# Designing a small binder around a phenylalanine of SoxS

One phenylalanine stands out at this site on the regulatory protein SoxS from Rhodobacterales. It sits on a helix, and side chains from several helices of our 68-residue starting minibinder converge on its ring.

The target sequence: MARIAERLLGGCALALGFAAVGPAPAAAAELSMLMVEQPGCHYCARFDDEIAPKWPKTDEGRAAPLQRMRLGAEPPAGVTLDAPPPLTPTFVVLVDGTEHGRLVGYPGEDFFWPMIAQLIERAGTDLTTDQTEATP

The starting binder: SKLFEELEKFFKKNNGKDRKKLKKEFAKFLKENQGIDFEEFKKNGQEEQVDEILLQYFEFMIKMMESQ

Folding the sequences together gives this model.
Amino acid sequence: MARIAERLLGGCALALGFAAVGPAPAAAAELSMLMVEQPGCHYCARFDDEIAPKWPKTDEGRAAPLQRMRLGAEPPAGVTLDAPPPLTPTFVVLVDGTEHGRLVGYPGEDFFWPMIAQLIERAGTDLTTDQTEATP
Amino acid sequence: SKLFEELEKFFKKNNGKDRKKLKKEFAKFLKENQGIDFEEFKKNGQEEQVDEILLQYFEFMIKMMESQ
Repeated sequence: MARIAERLLGGCALALGFAAVGPAPAAAAELSMLMVEQPGCHYCARFDDEIAPKWPKTDEGRAAPLQRMRLGAEPPAGVTLDAPPPLTPTFVVLVDGTEHGRLVGYPGEDFFWPMIAQLIERAGTDLTTDQTEATP
Repeated sequence: SKLFEELEKFFKKNNGKDRKKLKKEFAKFLKENQGIDFEEFKKNGQEEQVDEILLQYFEFMIKMMESQ
């Protein structure tokens, strides 16, 4: 984002395309879904049976590939959570490793899809809102 | 969809109930329709989270119904 400083940038972006510059480019942020799990977790097993095999084949799963961590463990490298997950399963939507929403527990197959899709959609909206517009 | 129809039936059947009764009926609805038993959270020492989880799911579904 070349104009951040006007943030500070203003004239920094002497790109010749300044006259043709439209809105900031769409964010190229990477989404993922982090599942917090533990051995013996009944509803983690339900997710693994009902959702996980389908996840990579869906628009949601392609947009937000599944990652996993154990409850109480350190998050994967580059992951920042807003708070410790309170129980398993907990699903966290990450944008470039940073939490942008979570679904605590598993609501069942039929409710999981619309709920997680909304979290993913909200995360995408947050990215476009974080795109700096050169508002004087 | 069938999910939206089941939610509509649930909210119509439970219209006028206070929030405490409605919350109990919603937990029962999830157990009967999705096999989700919130007593399992209680057994794991997560009883204080149960109300928050139920409220999260309930609010989400109300918003989903209102956006139709």

That phenylalanine is the target's F111. Beside it lie D110, P114, M115 and Q118, followed across the site by a strand and loop from R102 to G108, the helical Y43 and R46, and a loop carrying P86 and L87. These are all target residues, whereas every mutation is in the binder.

All the structures are computed, and each change in binding is a model's estimate of interface quality, not a measurement.

## The helix around F111

Trial 1 makes F29W, Q46L and F60S in the starting design. The binder's F29 touches F111, its Q46 touches L87, and F60, on helix 4, lies across P114, M115 and Q118. The variant is predicted to bind far more weakly, and the model cannot place it reliably. Serine probably leaves the P114 and M115 surface bare, though either companion may contribute.

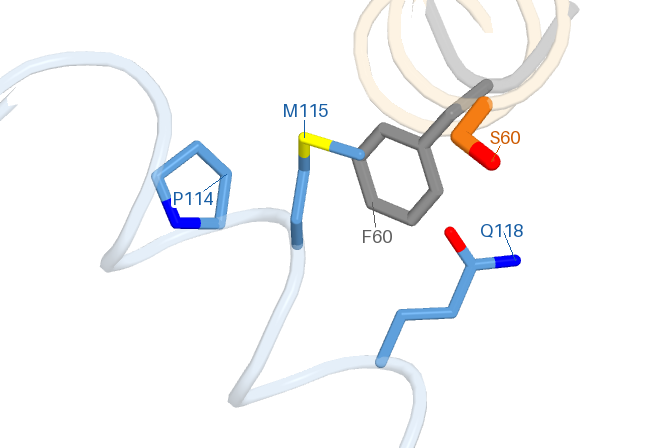
F60S, laid onto the earlier pose near P114, M115 and Q118, with the old side chain gray, the new one orange and target residues blue. Only one of the repeated predictions is pictured each time, with dashes for its possible hydrogen bonds; only those that persist from model to model count as bonds in the text.

Trial 2 combines E40A, F60L and M61K. E40 rests on the target's Y43, F60 on the same helical patch, and M61 on F111. The modelled interface deteriorates sharply, with no trustworthy pose. A lysine charge beside F111 could be costly, as could losing the ring at 60.

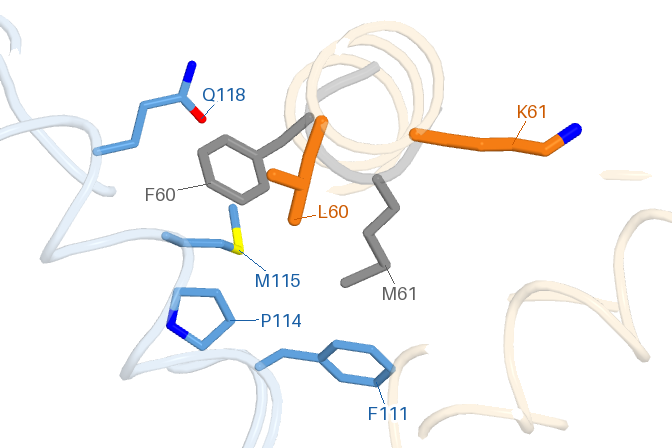
F60L and M61K, laid onto the earlier pose beside F111, P114, M115 and Q118.

Trial 3 brings L3F, Q49A and E52G. L3, on helix 1, touches D110 and F111. On helix 4, Q49 meets L87, while E52 has no lasting partner. The calculation strongly favors this variant, and it becomes the running best. F3 keeps the leucine's partners, A49 meets P86, and the binder's F41 gains Y106, although F29 and Q34 leave F111. A broader ring against F111 and a closer approach to the P86 loop may both help.

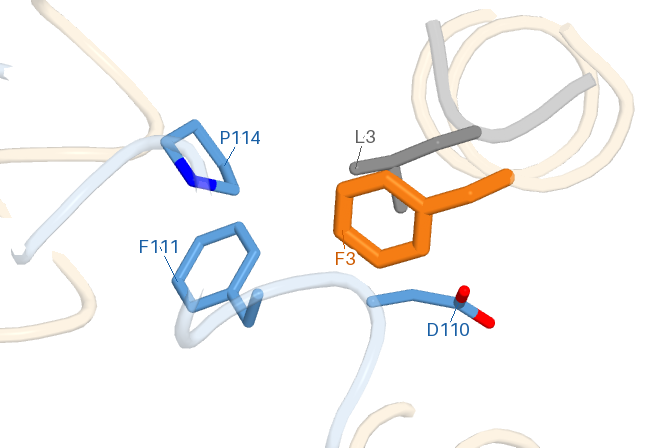
L3F beside the target's D110, F111 and P114.

## The surface between Y43 and P107

Trial 4 tries F3Y, F26L and I36Y. F3 touches D110 and F111, F26 on helix 2 touches F111, and the loop residue I36 sits among Y43, Y106, P107 and G108. By the model, binding is much less likely, and no dependable pose emerges. Tyrosine may overfill the space at 36, but the F111 cluster changes too.

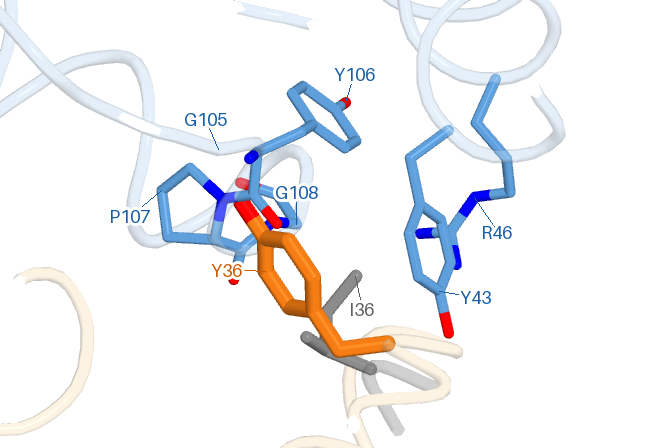
I36Y, laid onto the earlier pose among Y43, R46 and G105 to G108.

In trial 5, I36V shortens that same side chain. Q46F replaces a residue whose backbone hydrogen-bonds to P86, and M61A trims a neighbor of F111. The design is predicted to bind worse. V36 holds only P107, F46 meets L87 without the backbone bond, and A61 still reaches F111. The lost bond or thinner cover on F111 could be responsible.

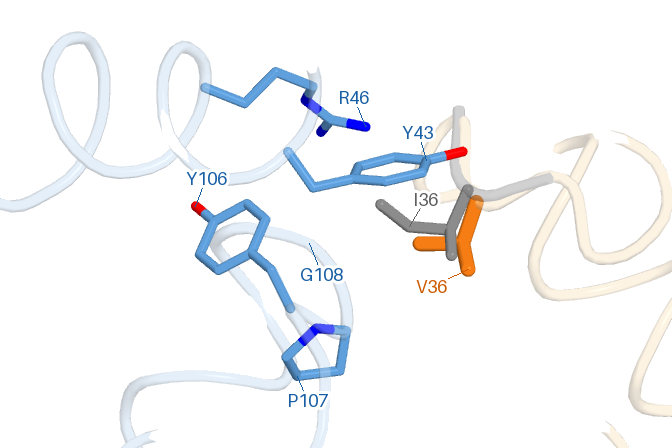
I36V with the target's Y43, R46, Y106, P107 and G108.

## Helix 4 along the target's strand and helix

Trial 6 makes F26H, E40V and F60Y. F26 contacts F111, E40 contacts the target's H42 and Y43, and F60 spans F111, P114, M115 and Q118. This combination is heavily disfavored by the calculation, which cannot settle on a complex. Both ring substitutions add polar atoms to largely nonpolar contacts, perhaps without hydrogen-bond partners.

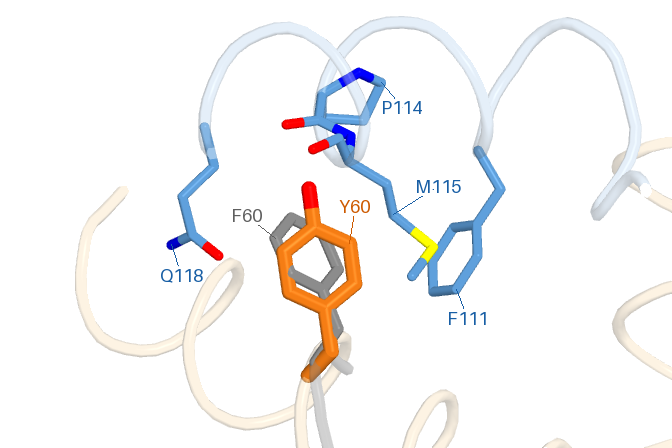
F60Y, laid onto the earlier pose against F111, P114, M115 and Q118.

Trial 7 introduces F41M, I53M and Y57I. F41, on helix 3, touches Y43, L87, G105 and Y106, and I53 touches L87 and V104. Y57 lies against L103, Y106, P107 and M115 and hydrogen-bonds to the backbone of V104 and Y106. The modelled interface improves, so all three mutations join the running best. M41 keeps Y43, M53 meets G105, and I57 fits against P107, F111 and M115. Nonpolar packing near F111 may outweigh the tyrosine's lost hydrogen bonds, though no mutation is tested alone.

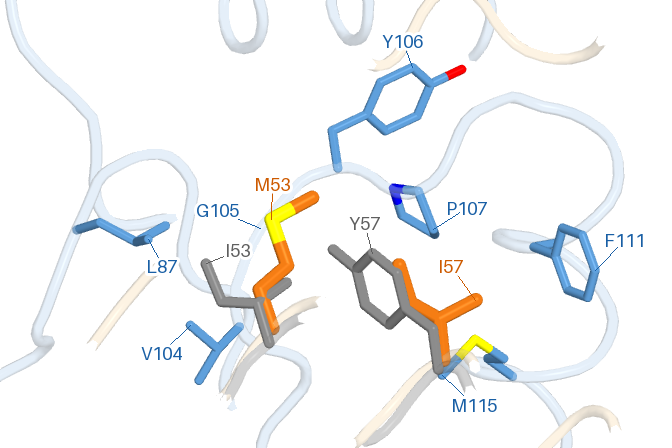
Y57I and I53M with L87, V104 to P107, F111 and M115.

Trial 8 tests L30Y, A49S and F60V. L30 leans on F111, A49 on P86 and L87, and F60 on P114, M115 and Q118. Predicted binding is much weaker. Y30 gains a hydrogen bond to the P107 backbone, but S49 loses P86, V60 loses Q118, and the binder's F26 and Q34 leave F111. The new bond apparently cannot repay the lost packing.

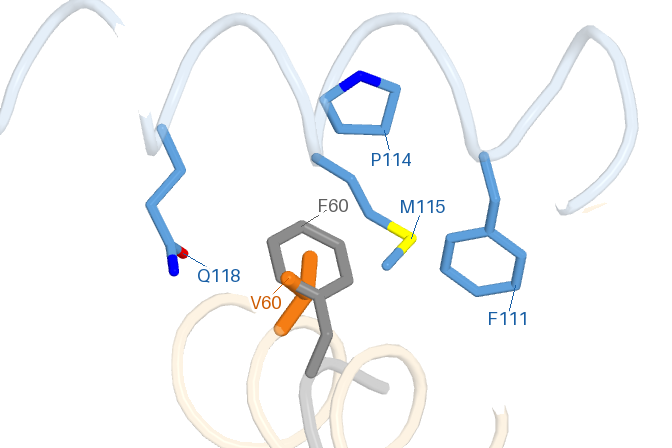
F60V beside F111, P114, M115 and Q118.

Trial 9 joins F3Y, A49V and Q56H. F3 touches D110 and F111, and A49 touches P86 and L87. Q56 rests on L103 and M115 while hydrogen-bonding to the backbone of R102 and V104. The model finds this variant far less likely to bind. Y3 and V49 keep their partners, but H56 loses the backbone bonds and I57 slips off F111. Glutamine's amide, which both donates and accepts hydrogen bonds, seems well suited to this strand edge.

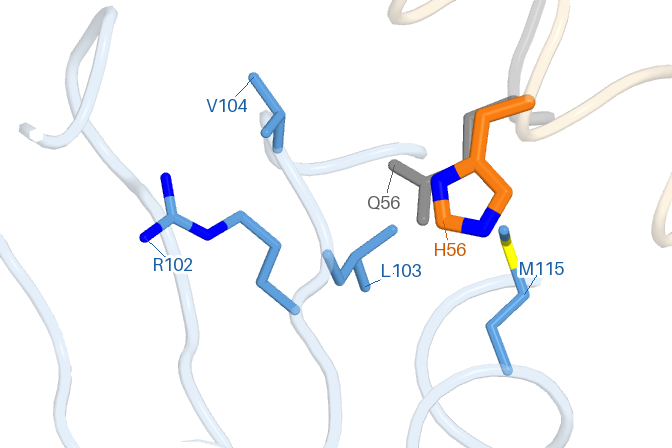
Q56H next to R102, L103, V104 and M115.

Trial 10 makes F3Y, F26L and F60I. F3 and F26 border F111, and F60 covers P114, M115 and Q118. The calculation strongly disfavors the result and offers no reliable pose. Leucine and isoleucine preserve hydrophobicity, so the size and flat shape of the rings may matter.

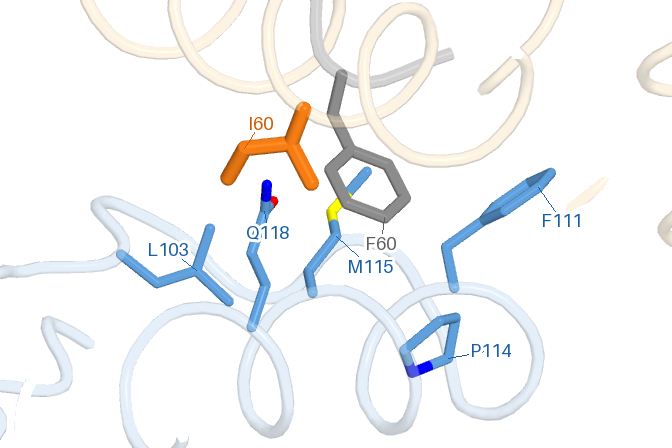
F60I with L103, F111, P114, M115 and Q118.

## Loop contacts and hydrogen-bond sites

Trial 11 combines I36W, V50W and Q56M. I36 now touches Y43 and P107, V50 only grazes L87, and Q56 bonds to the target's strand. The variant is predicted to bind far worse, and its placement is uncertain. The tryptophans may crowd the interface, and methionine cannot reproduce the amide's bonds.

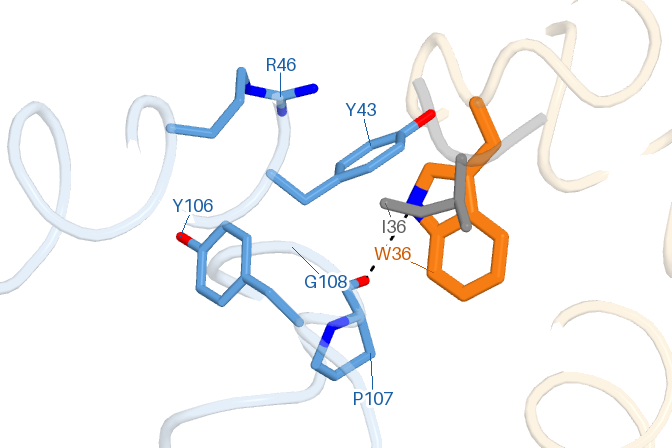
I36W among Y43, R46, Y106, P107 and G108.

Trial 12 uses F26Y, Q34S and Q56M. F26 touches F111, and Q56 holds the strand. Q34, on helix 2, touches D110 and F111, hydrogen-bonds to D110, and bonds through its own backbone to the target's R46. Again the modelled interface deteriorates badly, leaving no credible pose. Losing the amide at 56 or adding a hydroxyl at 26 might explain it.

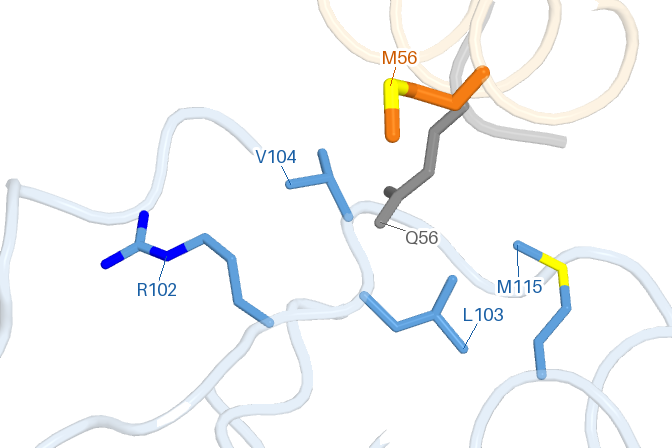
Q56M, laid onto the earlier pose beside R102, L103, V104 and M115.

Trial 13 makes L7I, F26Y and Q46E. L7 brushes F111, F26 rests on it, and the binder's Q46 brushes P86 and L87. Binding is predicted to be much weaker. I7 settles against F111, but Y26 and E46 have no stable partners, and the binder's G35 loses its backbone bond to Y43. The ring at 26 may fit only without a hydroxyl.

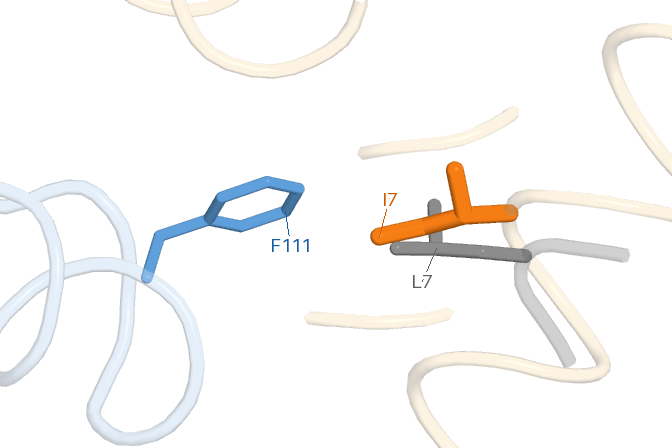
L7I beside the target's F111.

Trial 14 pairs I36V, at the contact with Y43 and P107, with E8S and K20E, where neither original residue holds the target. Predicted binding is essentially unchanged, and the running best stays. V36 keeps only P107, while S8 and E20 remain out of contact. Valine thus seems tolerable here, suggesting that its companions mattered more in trial 5.

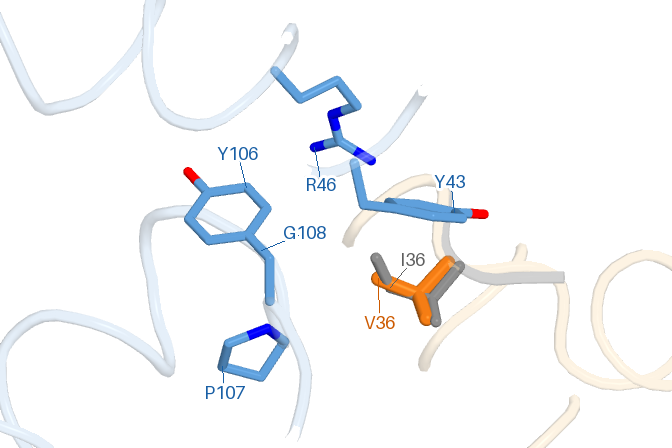
I36V near Y43, R46, Y106, P107 and G108.

## The cluster around F111 and its borders

Trial 15 brings L30D, Q46E and F60W. L30 touches F111, Q46 skims the P86 loop, and F60 covers P114, M115 and Q118. By the model, this design is much less likely to bind. D30 scarcely reaches F111, E46 only skims Y43, and W60 gains F111 but loses Q118. Aspartate is probably a poor cover for an aromatic ring, and a larger ring at 60 brings no evident rescue.

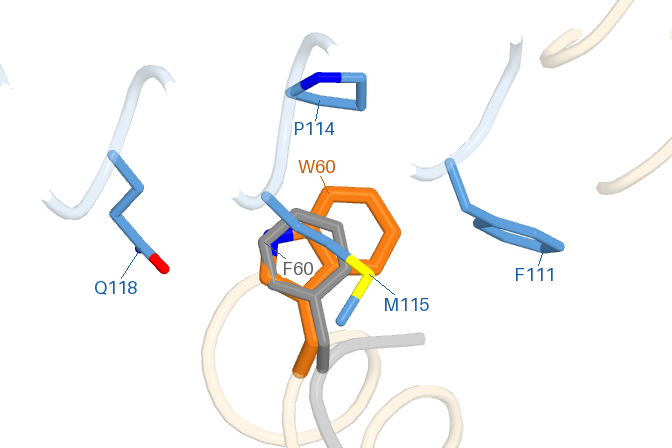
F60W against F111, P114, M115 and Q118.

Trial 16 makes L7V, L22M and Q34A. L7 lightly touches F111, L22 has no regular target contact, and Q34 engages D110, F111 and, through its backbone, R46. The variant is predicted to bind more tightly and becomes the running best. A34 keeps only the backbone bond, while V7 and the binder's F4 and M64 now meet F111. Smaller side chains may let the cluster close around the ring, making the bonds to D110 dispensable.

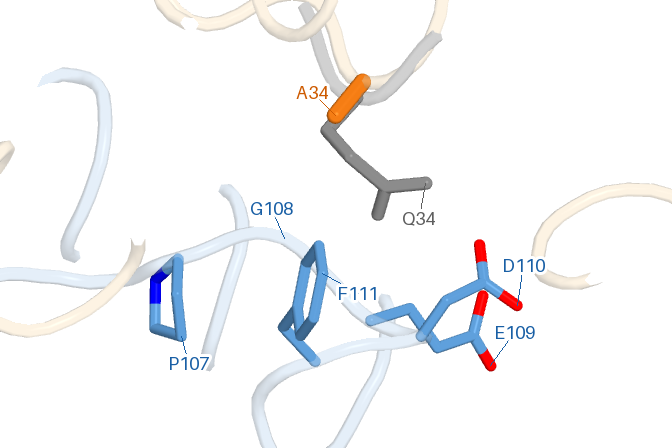
Q34A beside the target's P107 to F111.

Trial 17 tests L30D, I57T and F60Y. All three original residues touch F111, with I57 also on P107 and M115, and F60 on P114, M115 and Q118. The modelled interface deteriorates severely, and no pose is convincing. Each mutation adds polarity to the nonpolar center, a likely cost.

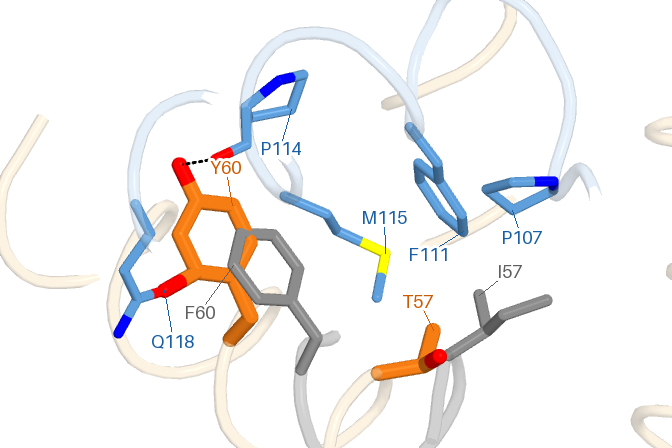
F60Y and I57T with P107, F111, P114, M115 and Q118.

Trial 18 combines G35D, I36E and F60H. G35 bonds through its backbone to the target's R46, I36 touches Y43 and P107, and F60 covers its helical patch. The calculation strongly disfavors them and finds no secure placement. Acids might seem apt near an arginine, but here they replace a flexible glycine and a hydrophobic contact, while histidine makes position 60 more polar.

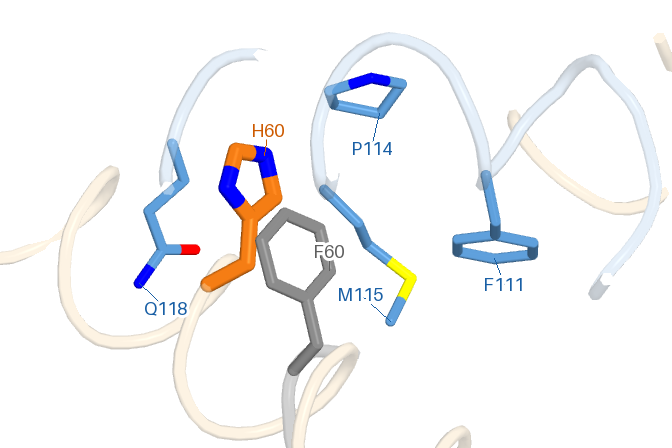
F60H against F111, P114, M115 and Q118.

Trial 19 makes A34I, A49D and F60V. A34 has its backbone bond to R46, A49 sits against P86 and L87, and F60 spans F111 to Q118. The design is predicted to bind far more weakly, with no reliable pose. Bulk at 34, charge against a nonpolar loop and reduced cover at 60 are all possible causes.

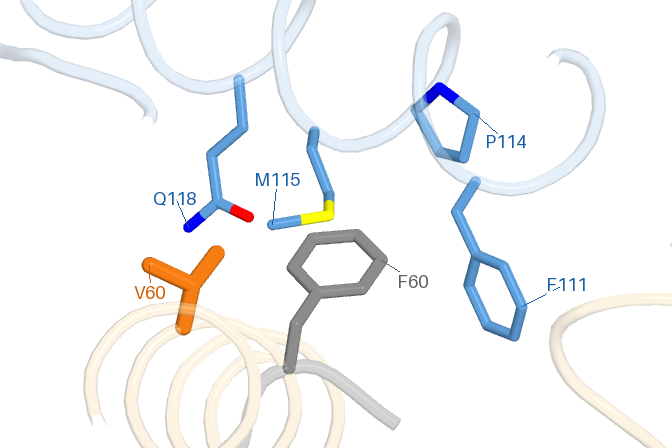
F60V near F111, P114, M115 and Q118.

## The whole interface

The best design overall comes from trial 16. It carries L3F, Q49A and E52G, then F41M, I53M and Y57I, then L7V, L22M and Q34A. It is predicted to bind far better than the start, and the model is confident in its interface.

Its sequence: SKFFEEVEKFFKKNNGKDRKKMKKEFAKFLKENAGIDFEEMKKNGQEEAVDGMLLQIFEFMIKMMESQ

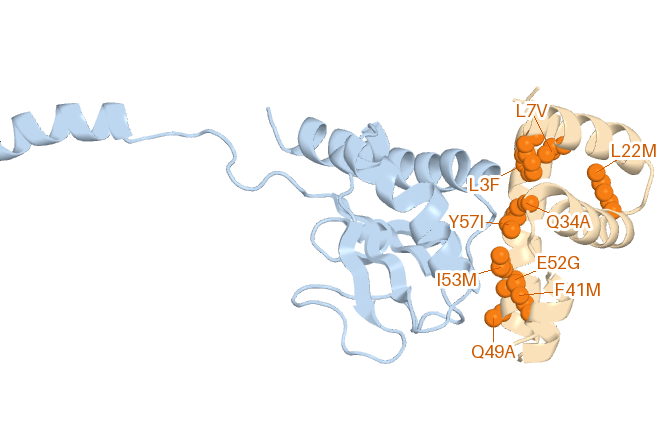
The final complex, with the target pale blue, the binder pale orange and side chains that differ from the start as orange spheres.

What does this target want? Since mutations always come in groups, each preference is an inference. The predictions favor a nonpolar enclosure for the target's F111, built from the binder's F3, F4, V7, F26, L30, I57, F60, M61 and M64. Plain phenylalanine appears best at 3, 26 and 60. Every variant that replaces F60, which also covers P114, M115 and Q118, is heavily disfavored.

Around that center, the predictions favor glutamine at 56 to bond with the R102 and V104 backbone, alanine at 49 against P86 and L87, and methionines at 41 and 53 against Y43 and G105. A small A34, with G35 and D37, presents backbone to the target's R46 and Y43, and position 36 suits isoleucine or valine against P107.

The calculations argue against charges or added hydroxyls around F111, large rings or an acid at 36, and anything larger than the alanine at 49 among the serine, valine and aspartate tried there. Above all, they favor keeping the close nonpolar packing on F111 and the amide at the strand edge.